A surface crowded with charged and polar side chains is a difficult one to bind, because each group buried must be compensated for the water it loses. The site considered here on YafQ, an mRNA-degrading toxin from Gammaproteobacteria, mixed such groups with a few hydrophobic ones across a helix, neighboring strands and loops. All structures were predicted, and every effect on binding was judged from a model's assessment of the interface, not from measurement.

The target sequence was MKVMQTPRFQRAAKKLKRSQKADLDNAIRCLIEEPDIGDVKVGDLAGIRVYKFKMTGQLTLLAYRYDDGELTLTLLMLGSHENFYRDLKR

The starting binder was a nanobody with the sequence QVQLQESGGGLVQAGGSLRLSCAASGRTSSILQMGWYRQAPGKERELVATIFRSGFSTYADSVRGRFTIARDNAKNTVYLQMNSLNPEDTAVYYCNAFVLDKETREPYDYWGQGTQVTVSS

This is the structural model for those sequences.
């Protein structure tokens, strides 16, 4: 499985504290094992999946694309649920 | 819906051990993460340990190396093995399940009623 990250995802991940990064790493490992776990989006967000998990007890959303033909997981965005979908459309 | 039942709390001497259990029932296939939280008198509830559906786990710094979280998916049960207990570990321990509803895709937290752990010096 090839894992790619966008610059937006990288910037969000860089801001995390050590305990948050540990939970994010575990979430990504779970996602690699079950790439279908995320909710499939439609319309303007077609082709994007959103995975929800707890990061240090806080609800966190991870937007990604999974290409099973290329065995590639692309991490797009990480954030809280309040503005997540609006920001994802940008 | 998910229901959680904790057990295994009690009174123990400092340096001792306890094993907490949390049995989940209901729509357990929707559980993405489980965890243990604790709340001491006059303090806020704090995360102690969490375990992902895949079995990966994370611990609070205060319990790292002393506590172990484990999951038995066949029994839908999560355990917290607590070793080298000290009086600072005295609290009500709560089991939590983080669930994604399969139909609505909305996230929910479910909580057990709590189990008391008391560590005497």

Residues were numbered sequentially along each chain, without an antibody scheme. Initially, the binder's CDR2 lay against the target helix bearing D23, N26, R29 and C30, while CDR3 met the target strand containing K52, F53 and K54.

The first trial, S54→F in CDR2 with D109→Y in CDR3, was strongly disfavored by the calculation. The small serine had rested against target C30, and the aspartate had formed a salt bridge with target K54. Aromatic replacements added bulk and removed that charge pair, but no reliable pose emerged to show which mattered.

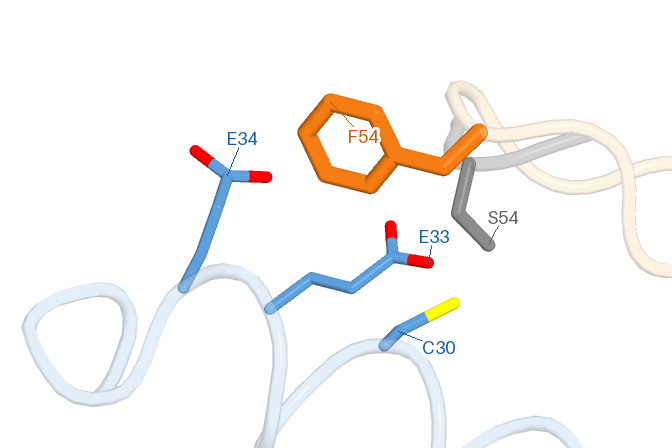
S54→F is overlaid on the earlier pose near target C30, E33 and E34, with the old side chain gray, the new one orange and target residues blue. Here and below, any dashes link polar atoms that lie close in one sampled model; the text counts only contacts that most of the models share.

The calculation also strongly disfavored S57→R with D109→M. Binder S57 had only grazed target N26, whereas D109 had paired with target K54. Methionine could not keep that salt bridge, a plausible cost, although the arginine may have contributed and the complex was too uncertain to interpret.

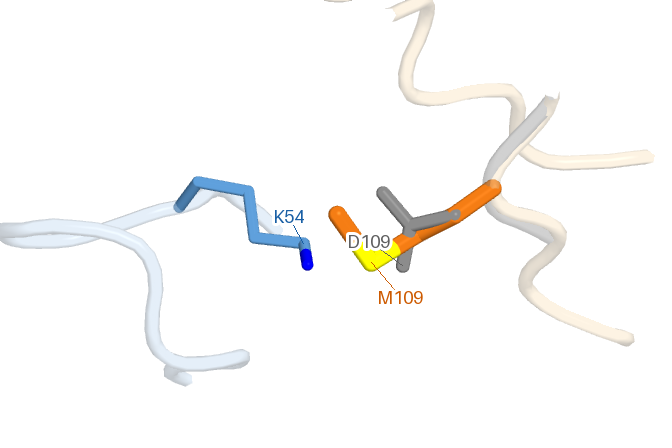
D109→M is overlaid on the earlier pose beside target K54.

Two CDR2 changes, R53→L and F56→H, were together disfavored. Leucine gave up the arginine's salt bridge to target E34, and histidine offered a smaller, more polar ring where phenylalanine had lain against target N26 and R29. The variant could not be placed with confidence.

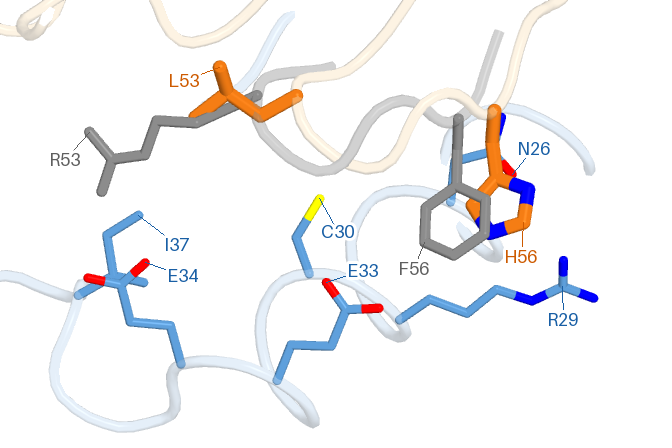
R53→L and F56→H are shown with target N26, R29, E33 and E34.

Combining F56→R with S57→K was heavily disfavored, and again no dependable pose resulted. The changes replaced the ring on target N26 and R29, and the peripheral serine beside it, with positive charges. Repulsion from target R29 was one possible explanation.

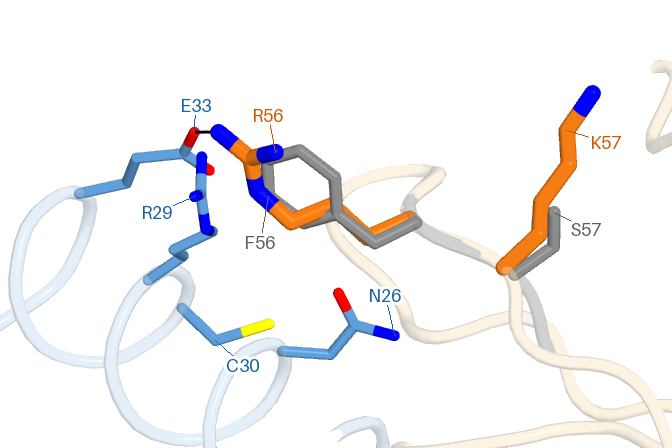
F56→R and S57→K are shown with target N26, R29, C30 and E33.

With S57→T alone, the calculation was essentially indifferent. The threonine's backbone made a hydrogen bond to target N26, which the serine had merely brushed, but this brought no evident advantage. The starting design remained the current lead.

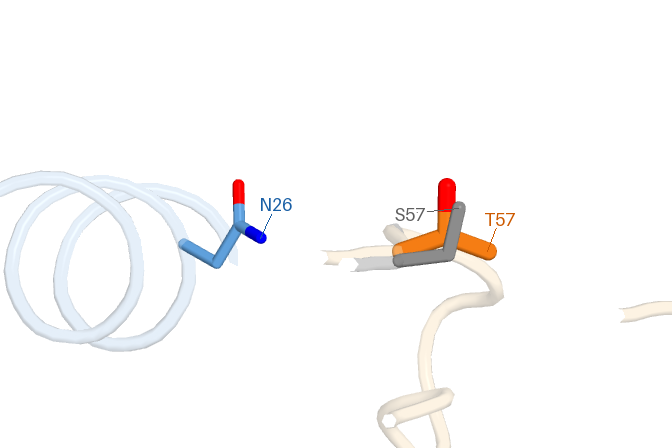
S57→T is shown beside target N26.

The next trial paired F56→Y with T58→S and was strongly favored by the calculation. Tyrosine preserved the ring's packing on target N26 and R29 and extended to E33, forming a hydrogen bond that phenylalanine's side chain could not offer. Serine kept the threonine's hydrogen bond to target D23 but lost its packing there and its bond to N26. The added hydroxyl was an attractive explanation, though neither change was tested alone. Both entered the current lead.

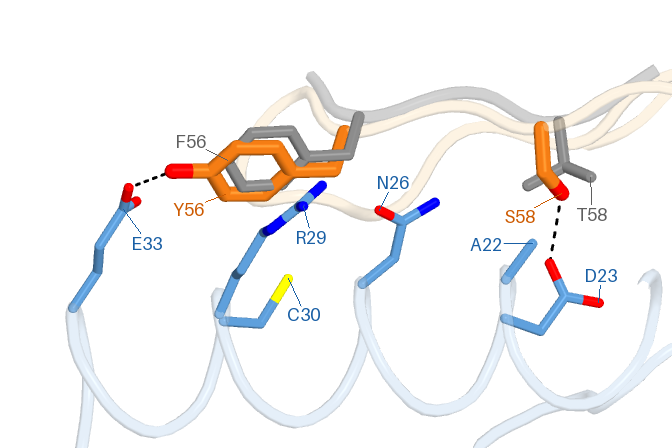
F56→Y and T58→S are shown with target D23, N26, R29 and E33.

At the same positions, Y56→N with S58→H was strongly disfavored. Asparagine lacked the ring that had spanned target N26, R29 and E33, and histidine put a bulkier group where serine had bonded to target D23. Either could have disturbed the fit to the helix; no credible pose was available to decide.

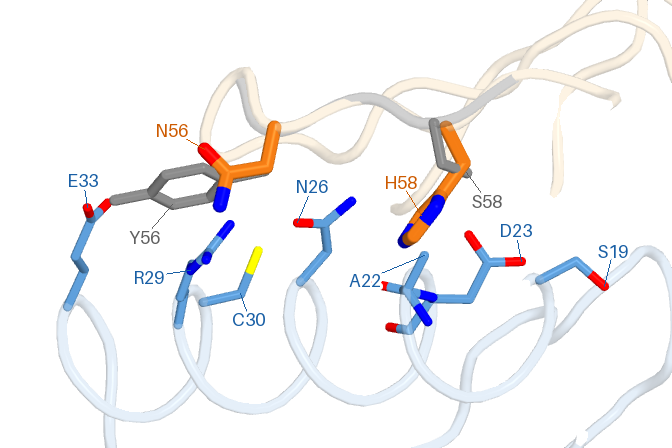
Y56→N and S58→H are overlaid on the earlier pose near target D23, N26, R29 and E33.

In CDR3, F98→Q was favored by the calculation and was carried forward. Phenylalanine had packed against target K52, F53, K54 and L59; glutamine instead hydrogen-bonded to the backbone of K54, and the binder shifted. Binder Q33 left K54 for target N26, and binder L47 lost target T56, while binder L32 reached target Y51 and framework Y37 bonded to target D23. Binder P107 now covered the residues that the phenylalanine had contacted. The benefit therefore seemed to lie in the whole rearrangement as much as in the new amide.

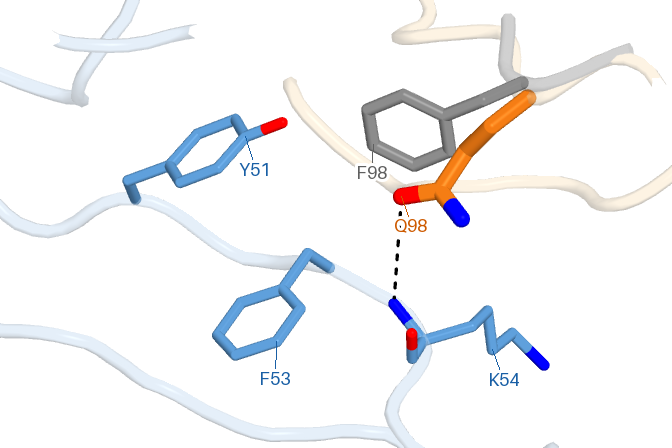
F98→Q is shown with target Y51, F53 and K54, with the old binder overlaid on the new pose.

The calculation strongly disfavored P107→T, which yielded no trustworthy pose. Proline had packed on target K52, F53, K54 and L59, and its ring also restricts the backbone. Threonine probably reproduced neither that shape nor that restraint.

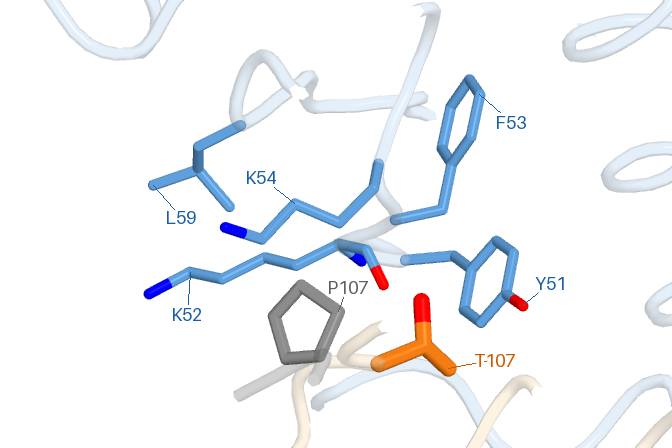
P107→T is overlaid on the earlier pose near target K52, F53, K54 and L59.

R105→H with P107→V, both in CDR3, was also strongly disfavored. Histidine retained the arginine's hydrogen bond to the backbone of target I37 and added packing on G38 and D39. Both new residues bonded backbone to backbone with target K52, but valine packed on target Y51 instead of the proline's patch. The pose shifted, separating binder Y37 from target D23. The added bonds apparently did not offset these losses.

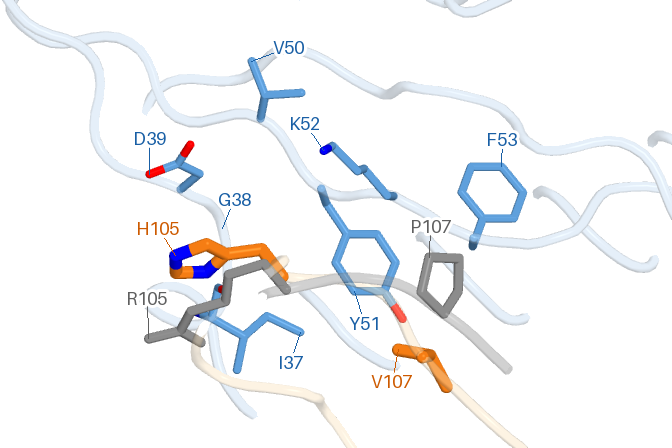
R105→H and P107→V are shown with target I37, G38, D39, Y51 and K52.

Introducing E106→R and P107→G together was heavily disfavored. The first change reversed the charge of a salt bridge partner of target K52, and the second exchanged the packed proline ring for a flexible residue without a side chain. Both were plausible liabilities, but the binder's placement was unresolved.

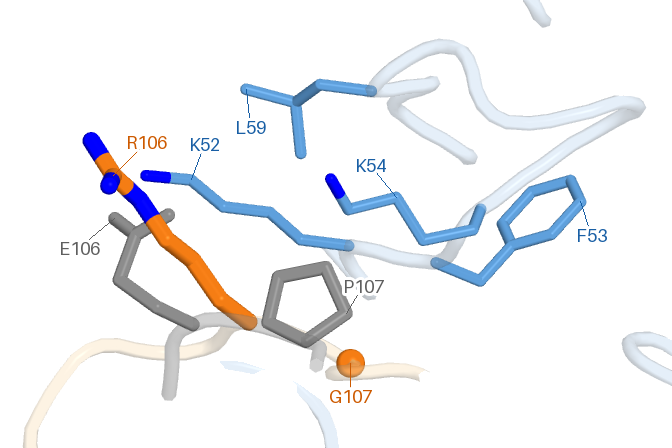
E106→R and P107→G are overlaid on the earlier pose near target K52, F53, K54 and L59.

The calculation favored S57→T combined with E106→D, and this variant became the current lead. Neither residue at binder position 57 held a steady contact, while aspartate kept the salt bridge to target K52 with a shorter side chain. Binder L32 gained packing on target I37, and the backbone of binder T104 bonded to K52, although binder Q33 and F52 lost contact with target N26 and E33, respectively. The shorter acid may have seated CDR3 more snugly, but it was not tested separately, and the threonine's earlier neutrality had been found in a different pose.

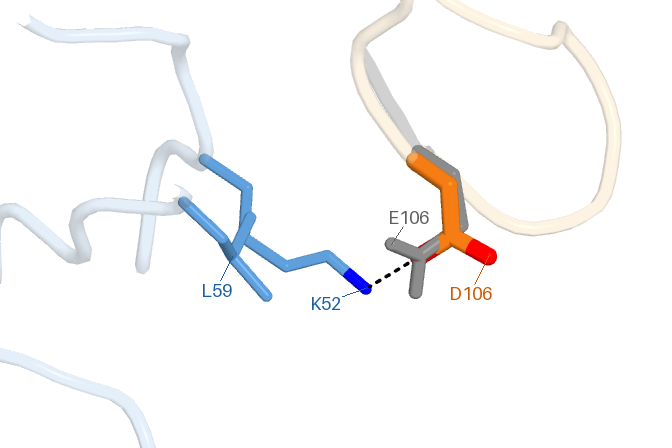
E106→D is shown with target K52 and L59.

Repeated on this lead, P107→T was strongly disfavored. Threonine packed on target Y51 and bonded to the backbone of K52, abandoning the proline's broader contact. Binder Q98 switched from the backbone of target K54 to Y51, and binder L100 lost its packing on Y51, suggesting that the disturbance spread along the loop.

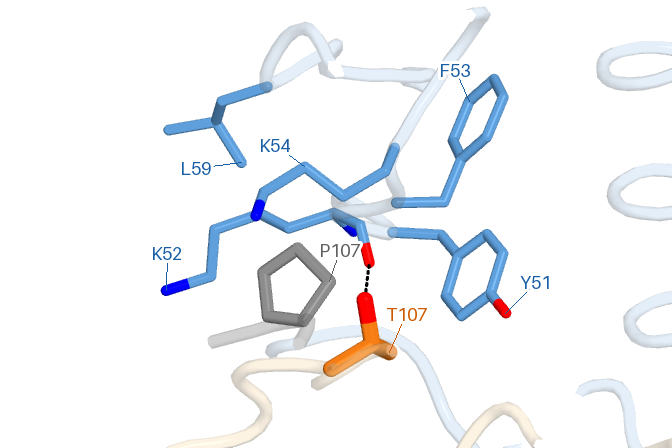
P107→T is shown with target Y51, K52, F53, K54 and L59.

P107→N with Y108→F was likewise strongly disfavored. Asparagine bonded to target Y51 but retained only F53 from the proline's patch, and the phenylalanine made no lasting contact where tyrosine had skimmed target K54. Binder Q98, L100 and T104 also lost contacts with the strand. Given the other results at position 107, loss of proline was the likelier cause.

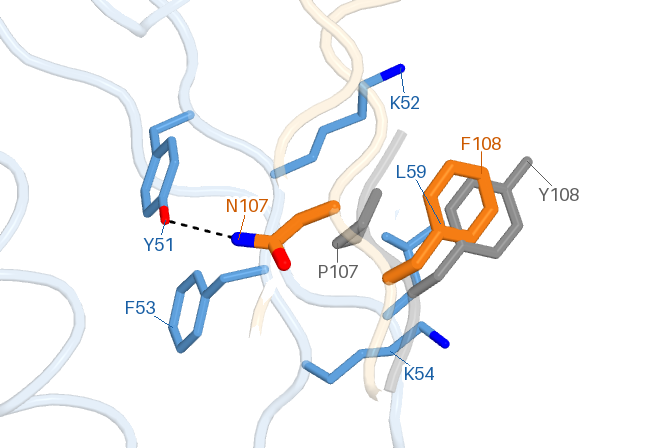
P107→N and Y108→F are shown with target Y51, F53 and K54.

The reversion Q98→F was strongly disfavored by the calculation. Phenylalanine traded the hydrogen bond to the backbone of target K54 for its former packing on K52, F53, K54 and L59. The pose shifted, restoring the original contacts of binder Q33 and L47 but breaking those of binder L32 with target Y51 and binder Y37 with target D23. This supported the inference that position 98 governed how the nanobody sat.

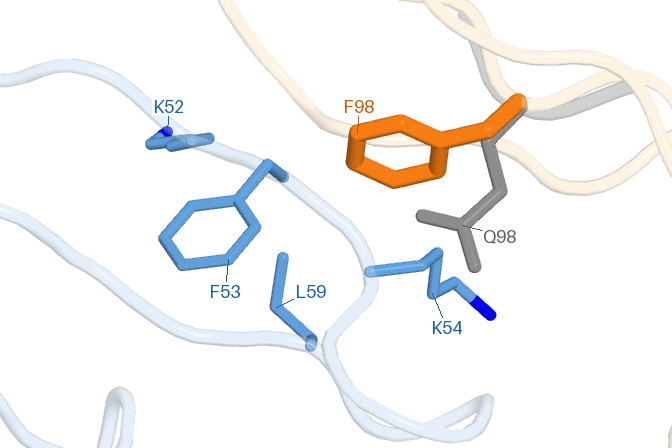
Q98→F is shown with target K52, F53, K54 and L59, with the old binder overlaid on the new pose.

For P107→A, the calculation was again strongly unfavorable. Alanine packed on target Y51 and F53 and made a backbone hydrogen bond with K52, but no longer covered K54 or L59. Binder Q98, L100 and T104 lost their previous strand contacts. Even a small nonpolar residue thus seemed unable to replace the ring.

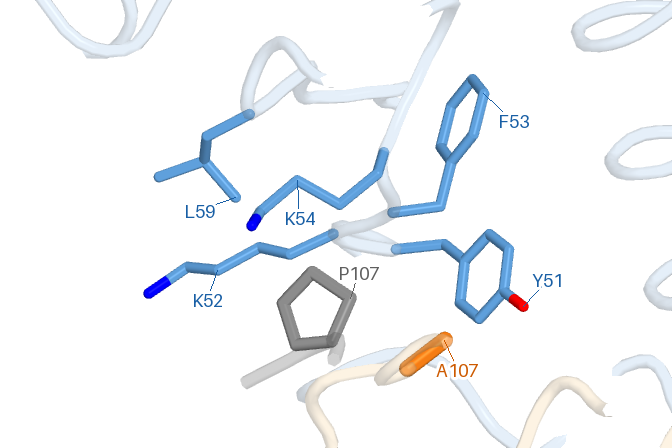
P107→A is shown with target Y51, K52, F53, K54 and L59.

The best design overall carried F56→Y, S57→T, T58→S, F98→Q and E106→D. It was strongly favored over the start and had a confidently predicted interface.

Its sequence was QVQLQESGGGLVQAGGSLRLSCAASGRTSSILQMGWYRQAPGKERELVATIFRSGYTSYADSVRGRFTIARDNAKNTVYLQMNSLNPEDTAVYYCNAQVLDKETRDPYDYWGQGTQVTVSS

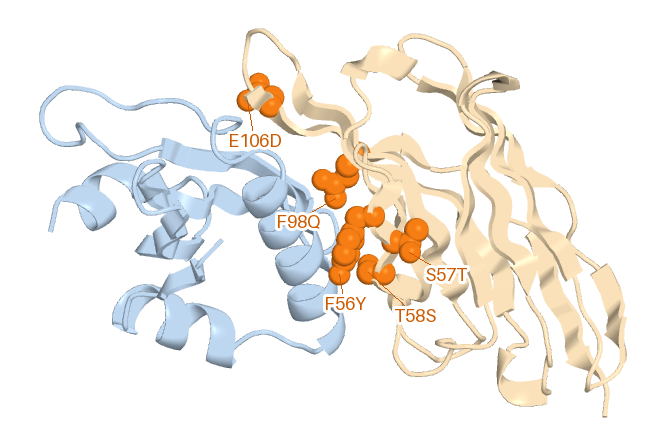
The final complex is shown with the target pale blue, the binder pale orange and the changed side chains as orange spheres.

Against the target's strand, the predictions favored a binder with proline at 107 covering K52, F53, K54 and L59, glutamine at 98 bonding to the K54 backbone, and an acid at 106 pairing with K52. Binder L32 and L100 supplied hydrophobic packing on target I37 and Y51. Against the helix, they favored tyrosine at 56 together with serine at 58. In the final model, that tyrosine lay on target R29, binder F52 covered target N26, R29 and C30, and binder Y37, T50, S54 and R53 supplied polar partners for target D23, N26, E33 and E34, respectively.

The clearest things to avoid were replacing binder P107 and restoring phenylalanine at 98. Variants that removed the charge of R53 or D109, reversed it at 106, or put histidine, arginine or asparagine at 56 were also disfavored, though only in paired changes. Extra hydrogen bonds did not improve the predictions when they came at the expense of the proline's fit.